Substitutions in a nanobody designed against a carboxymuconolactone decarboxylase-like protein

The target was a protein containing a carboxymuconolactone decarboxylase-like domain. Its binding site spanned several helices and nearby loops, including the C-terminal tail.

Target sequence: MSETPTSRTPTSGTTTGTPTTARMAHPAMVLPDAMAALQALGRAVEAGPVPHRTHKLVQLRASQINGCGVCVDMHARELRAADVPEEAVWAVAAWRESPHFDEAERAALALTESVTRLADRGDTVPDAVWDAAADLFAEDELAALLLSIAGINLWNRLNAATRQPAGQRW

Starting nanobody: QVQLQESGGGLVQAGGSLRLSCAASGSTISGYGVGWYRQAPGKQRELVAVIRGGEANYADSVKGRFTISRDNAKNTVYLQMDSLRPEDTAVYYCNAFGLGSSYPDYWGQGTQVTVSS

Modelled complex:
């Protein structure tokens, strides 16, 4: 028997519940050498001395601030795959009042917010935020952390500019 | 963690066809794409094709001959290789990548494709 077709006509893309269509093919898929470079950066950062969980927390937080749906979906799922409880994942957006994050994670999240919001502030990356991170992370850990934050911001900008839809399989 | 397993390689005569498979197992791969790379002896690994969602792109050297496709129910991506040439001889690797700072990216062990003249 035939499936009943939907009679609903989508309006300007905002009322159907259907994810937006990307404005173009993703730049990293259009430029394969750029994709390779971005992947190599990710590998170098993850090979550094910062735990996987910390990277994914900072990546999720930056992605929430920048409104990157692809990255919010991806990094929330990656935290769950790393056995981080759902409650902790939900709490990342409001981490200051959450019991789920230790002092190193809280310092990393604070640094993430400051580095992500550079254009929004006159006092970029306040000394207190820097000092808290520097007290808890060695130089090589700070380098990996900063590159993780900068790297996710790069991806957020590409995805947001091109309106990449979140949650797609392959 | 995600594990990728390639299959479908082998020896084929020029003009023939092969279909490679990349089966994913382990953690969720939502949001990931798959790239097929190849590496011939003495050459750098090069991208052949990528797929994510409804978006696919190909290296110029394989456009019109290779087709990348997916079966989400089986968590498998395919590379249909038609009109094969001796220049296509290489180890073919699949790679799962994210359109975010998703590391580690994931690689299969590779499958050999040999095209005889």

Residues are numbered sequentially along each chain, not by an antibody scheme. All structures and binding effects here were computed, and none was measured. Substitutions always refer to the binder, and each trial started from the running best.

The first trial was S30→M in CDR1, where the serine rested against the target's R77. The substitution was predicted to make no real difference to binding. Methionine also reached the target's G167 and R169, but the binder's E55 left target A25, so gains and losses may have cancelled. Serine stayed.

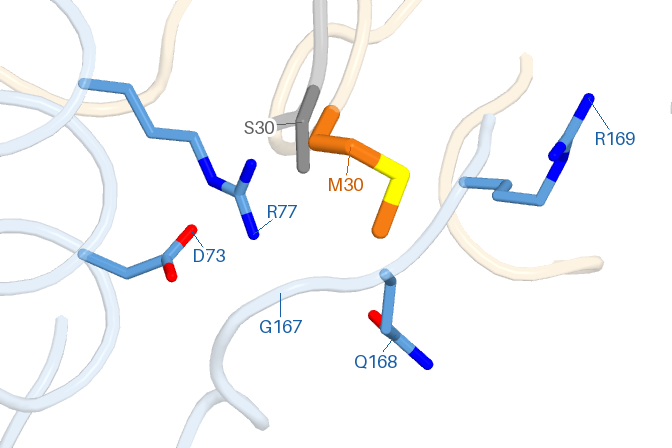
S30→M near target R77, G167 and R169, with the old side chain gray, the new one orange and target residues blue. In every panel, a dashed line is a polar contact in that particular model; the text goes by what most predictions agree on, which may be fewer bonds.

Next came G98→L/G100→I in CDR3. Both glycines grazed the target's M74 and W155, and G100 also its C71 and H75. This binder was predicted to bind about as strongly as the running best and was not kept. Leucine met target M74, and isoleucine met V70, C71, M74 and H75. CDR1 meanwhile lost contacts with the target's Q168 and W170, perhaps offsetting the added hydrophobic contact.

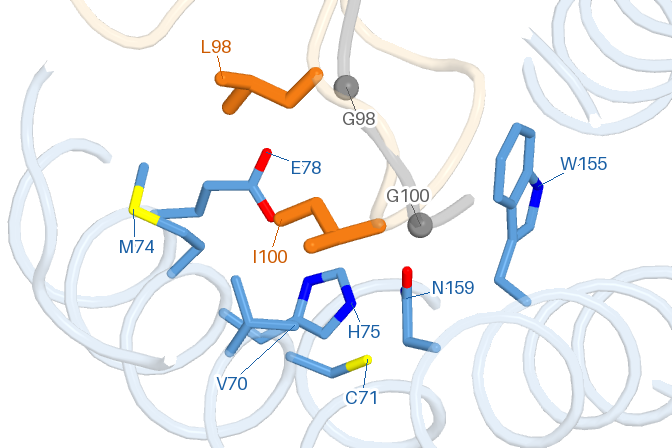
G98→L/G100→I with target V70, C71, M74 and H75.

S27→H changed a CDR1 residue that had no lasting contact with the target. When it was introduced, predicted binding held steady. Histidine found no partner either, suggesting a position outside the interface, and serine remained.

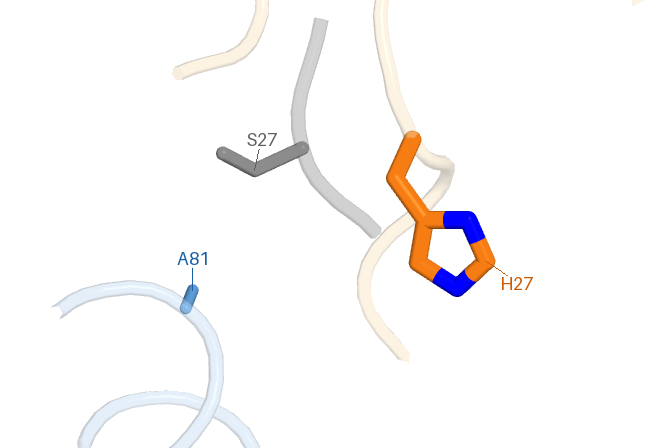
S27→H with target A81.

D105→N replaced a CDR3 aspartate that formed a salt bridge with the target's R43. It made the nanobody bind worse in the model. The neutral amide only brushed target Q39 and R43, the pose shifted, and CDR1 lost hydrogen bonds to target E78 and Q168. The charge probably helped hold the binder in place.

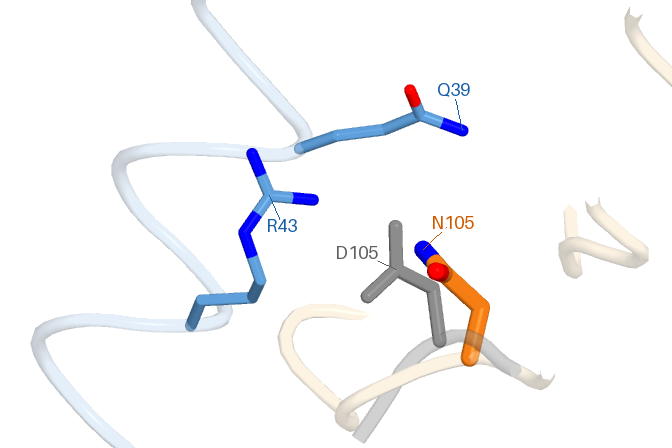
D105→N with target Q39 and R43.

S27→L/G100→L paired the CDR1 serine that lacked a partner with the CDR3 glycine near target C71, M74, H75 and W155. This binder was predicted to bind far more weakly than the running best. It could not be placed reliably, so its contacts were unknown. Crowding at position 100 was possible, but isoleucine had fitted there alongside G98→L, and neither substitution was tried alone.

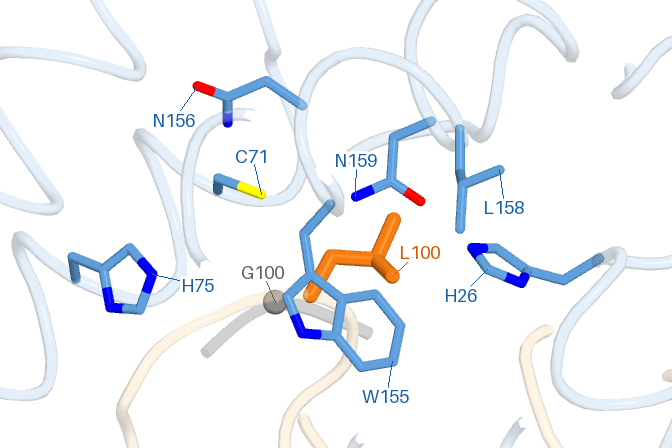
G100→L laid onto the earlier design's pose, with target C71, H75, W155 and N159.

P104→L altered a CDR3 proline in slight contact with the target's H52. With it, predicted binding declined. Leucine merely skimmed target E78, and the neighbouring binder Y103 lost its backbone hydrogen bond to target K56. Proline restricts the backbone and may have been shaping the loop.

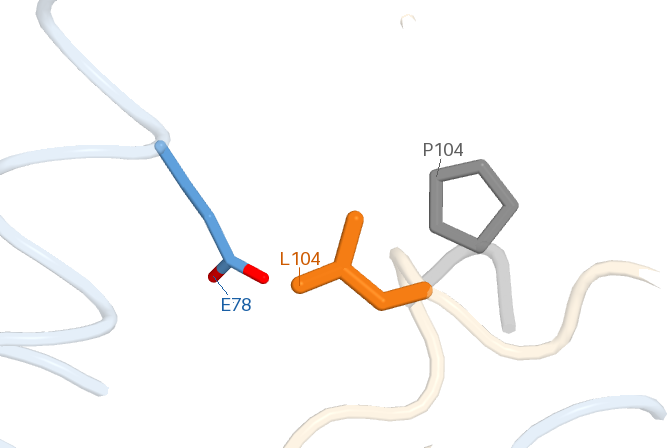
P104→L with target E78, the old binder laid onto the new pose.

S102→D put a charge on a CDR3 position with no consistent target contact. The substitution worsened predicted binding. Aspartate formed a salt bridge with the target's K56 but also sat close to its E46 and E78. Repulsion from these glutamates probably outweighed the new pairing.

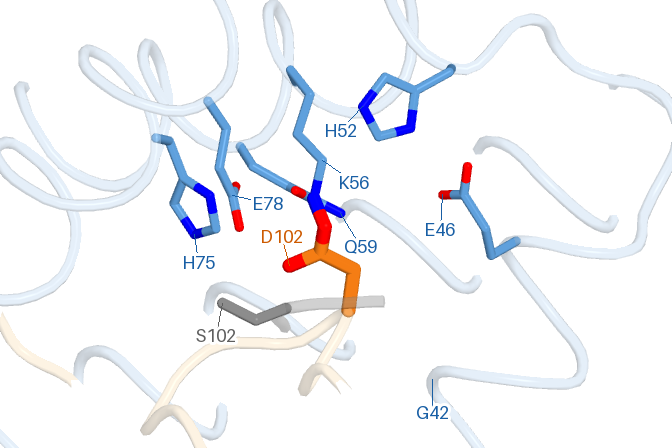
S102→D with target E46, K56 and E78.

In G31→R/S101→N, the CDR1 glycine had shared a backbone hydrogen bond with target Q168, while the CDR3 serine lightly met target K56, Q59, H75 and W155. This binder was predicted to bind more strongly and became the running best. Asparagine nestled against the target's G151, I152 and W155. Arginine lay along target R77, despite the positive charges of R77 and R169 nearby. Binder S30 gained a backbone hydrogen bond to target W170, while binder A24 and I29 lost touch with that residue. A closer fit may have helped, but neither substitution could be credited alone.

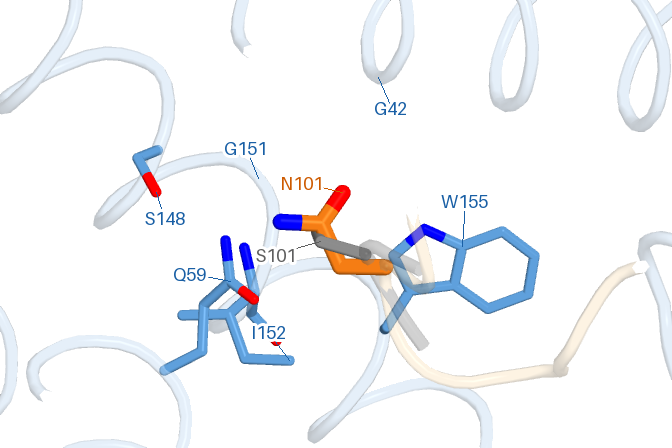
S101→N with target G151, I152 and W155.

N57→I changed a CDR2 asparagine that hydrogen-bonded to the backbone of target M29 and V30 and touched P32. Once it was introduced, predicted binding fell. Isoleucine contacted only M29, and the binder's L47 left target M35 and A36. The new side chain apparently covered too little surface to repay the lost hydrogen bonds.

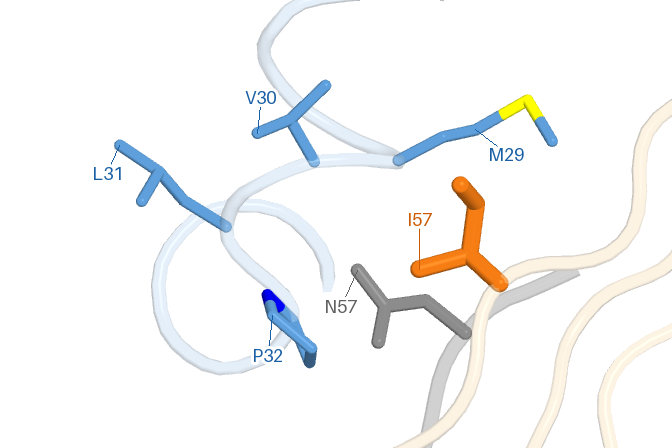
N57→I with target M29, V30 and P32.

N95→D, at the base of CDR3, replaced an asparagine hydrogen-bonded to the target's Q39. It made the modelled binding worse. Aspartate exchanged that bond for a salt bridge with target R43. Since binder D105 already paired with R43, another acid may have added less than the Q39 bond had provided.

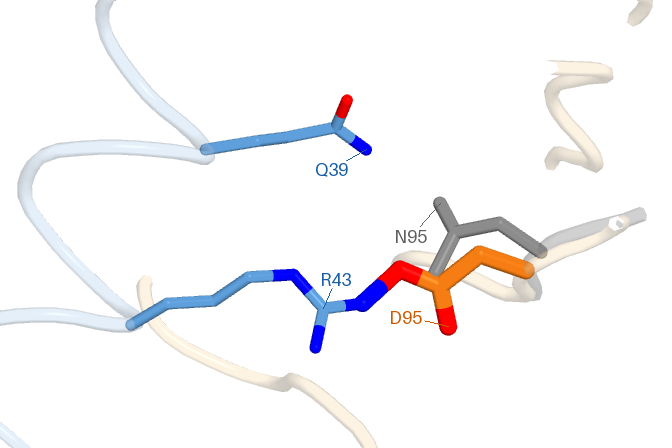
N95→D with target Q39 and R43.

N57→F returned to the asparagine beside target M29, V30 and P32. This binder was predicted to bind more strongly than the running best and took its place. The ring spread across the target's A25, M29 and V30, and binder Y37 gained contact with target A36. A broad aromatic face seemed to cover this hydrophobic patch well enough to repay the lost hydrogen bonds, as isoleucine had not.

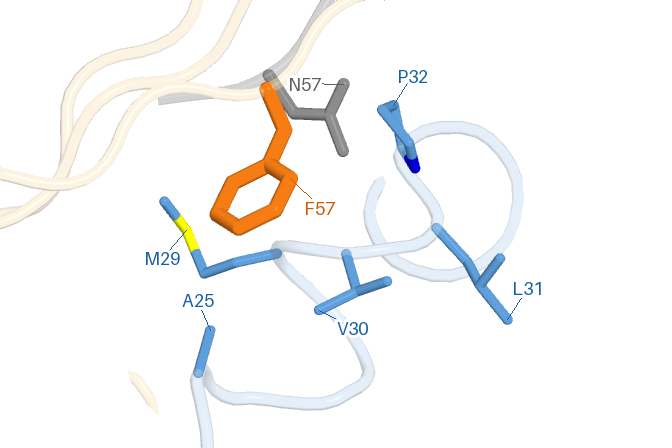
N57→F with target A25, M29 and V30.

V50→F enlarged a CDR2 valine that leaned on the target's M29. With this substitution, predicted binding dropped sharply. Phenylalanine touched target M29, P32 and M35, but binder L47 lost target M35 and binder Y37 lost target A36. The ring probably displaced framework residues that already fitted well.

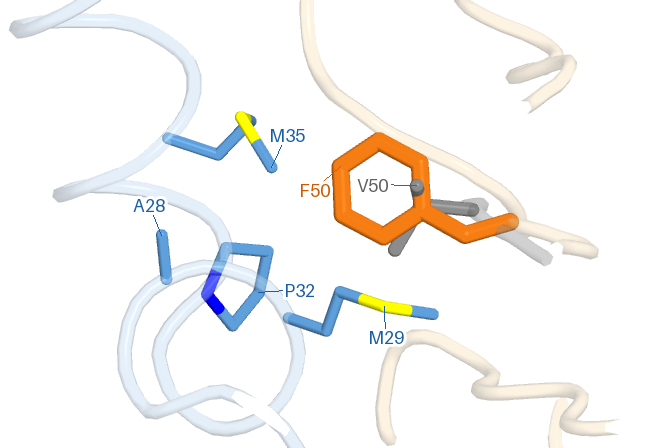
V50→F with target M29, P32 and M35.

D105→G removed the side chain that paired with target R43. It made the nanobody bind worse in the prediction. Glycine kept no regular contact, which, together with the asparagine result, pointed to a need for negative charge here.

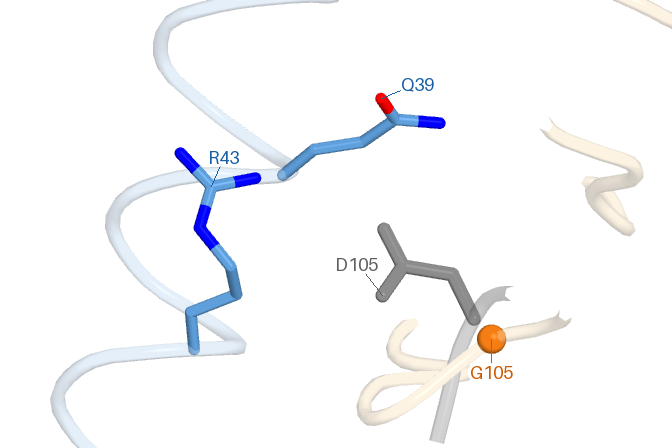
D105→G with target Q39 and R43.

D105→E lengthened the same salt-bridging side chain. This binder was expected to bind more strongly and became the running best. Glutamate kept the bridge and also lay against target R43, probably thanks to its extra methylene. Elsewhere, binder S30 gained a hydrogen bond to target R169, while binder R52 lost one to target Q164.

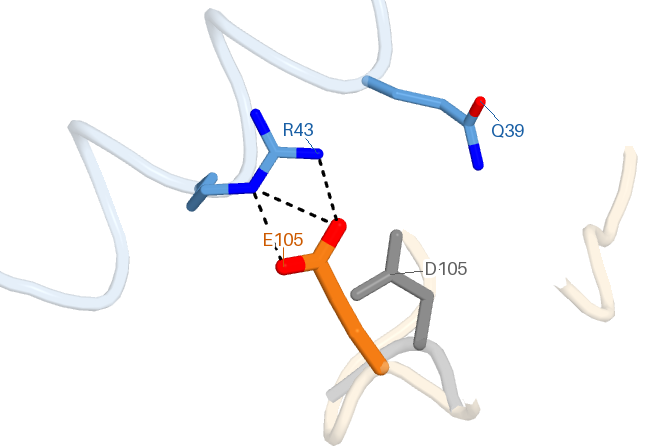
D105→E with target Q39 and R43.

R52→S/N95→Q changed the CDR2 arginine resting on target M29 and the asparagine bonded to target Q39. When the pair was introduced, predicted binding declined steeply. Serine touched target M29 and W170, and glutamine kept the Q39 bond, but binder Y37 lost target A36 and binder L47 lost both M35 and A36. Loosened framework contact may explain the drop, though the trial could not show which substitution caused it.

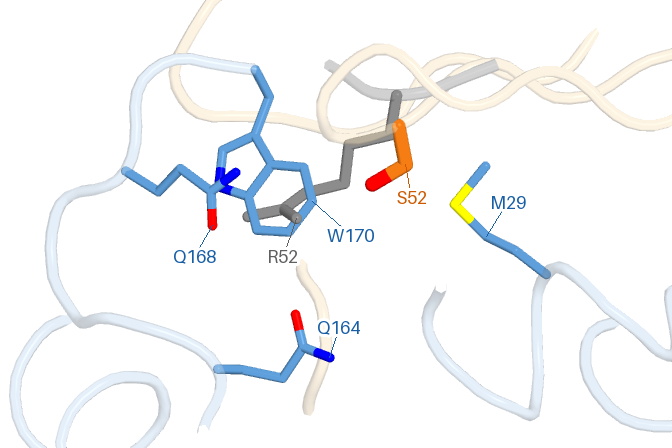
R52→S with target M29, Q164 and W170.

N101→D altered a residue that by then touched target Q59 and made a backbone hydrogen bond to target K56. The substitution worsened predicted binding. Aspartate kept that bond and added one to target W155, but binder S30 lost its bond to target R169. Placing a charge in largely uncharged surroundings may have been costly.

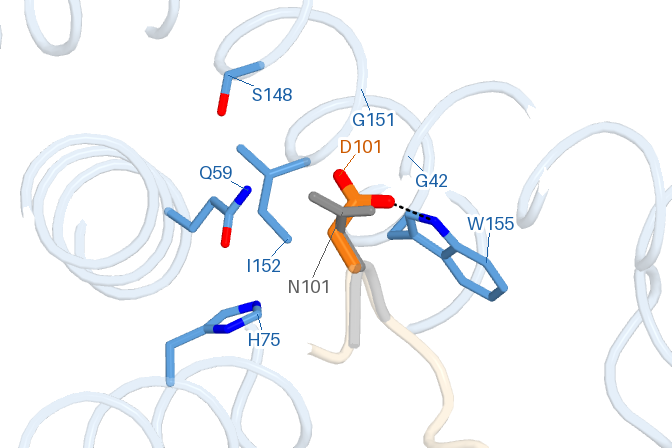
N101→D with target Q59, I152 and W155.

F57→T replaced the ring covering target A25, M29 and V30. This binder was predicted to bind far more weakly than the running best. Threonine touched M29 and hydrogen-bonded to its backbone but reached neither A25 nor V30, and binder F97 lost target M29. Like isoleucine, it seemed to cover too little of the patch.

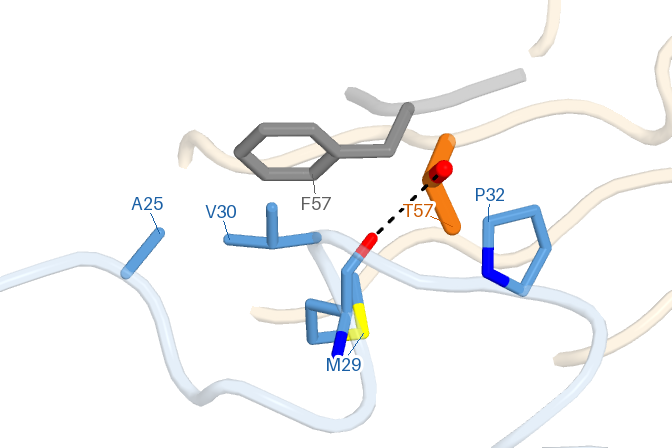
F57→T with target A25, M29 and V30.

Y58→M changed a tyrosine at the end of CDR2 that only grazed target P32. With it, predicted binding fell a long way. Methionine grazed P32 too, and binder S30 lost its bond to target R169. These contacts did not explain so large a drop.

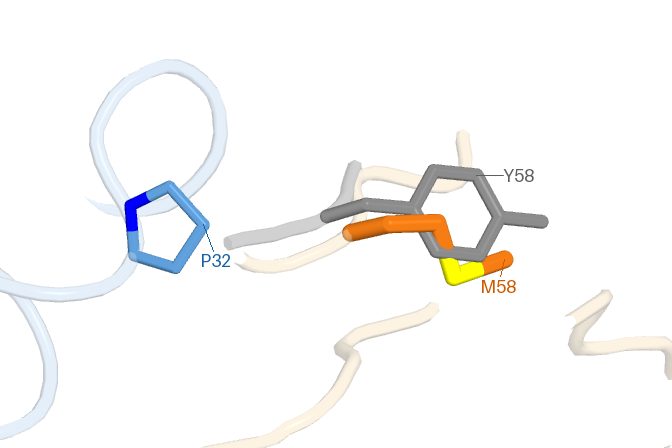
Y58→M with target P32.

The best design overall carried G31→R/N57→F/S101→N/D105→E. It was predicted to bind far better than the starting nanobody, with a confidently modelled interface.

Final nanobody: QVQLQESGGGLVQAGGSLRLSCAASGSTISRYGVGWYRQAPGKQRELVAVIRGGEAFYADSVKGRFTISRDNAKNTVYLQMDSLRPEDTAVYYCNAFGLGNSYPEYWGQGTQVTVSS

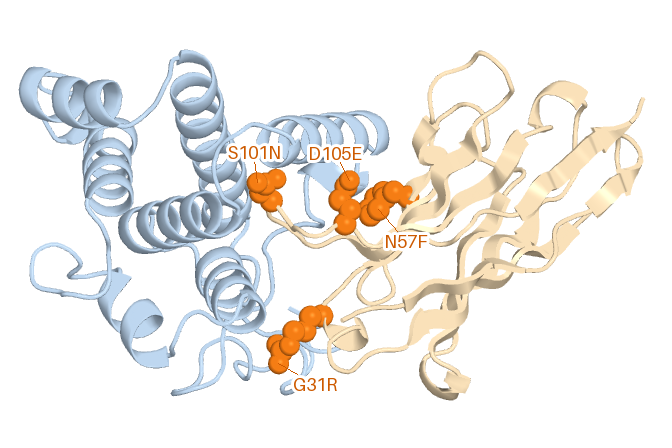
The final complex, with the target pale blue, the binder pale orange and side chains that differ from the start as orange spheres.

The predictions favor a binder that covers the target's hydrophobic patch at A25, M29 and V30 with an aromatic ring at position 57. Beside it, they favor a small hydrophobic residue at binder position 50, leaving the binder's L47 and Y37 room to meet target P32, M35 and A36. Target R43 is best served by an acid at binder position 105, preferably glutamate. Neutral amides suit binder position 95, facing target Q39, and position 101, near target K56 and Q59. The final model also sets binder L99 against target W155, binder Y103 against target E46 and H52, and binder S30 against the tail residues R169 and W170, although L99 and Y103 were never varied.

The predictions disfavor acids at binder positions 95, 101 and 102, an uncharged residue at 105, a bulky ring at 50, and isoleucine or threonine at 57. They also favor keeping the binder's P104 and Y58, whose replacement was costly in the model despite their slight contact with the target.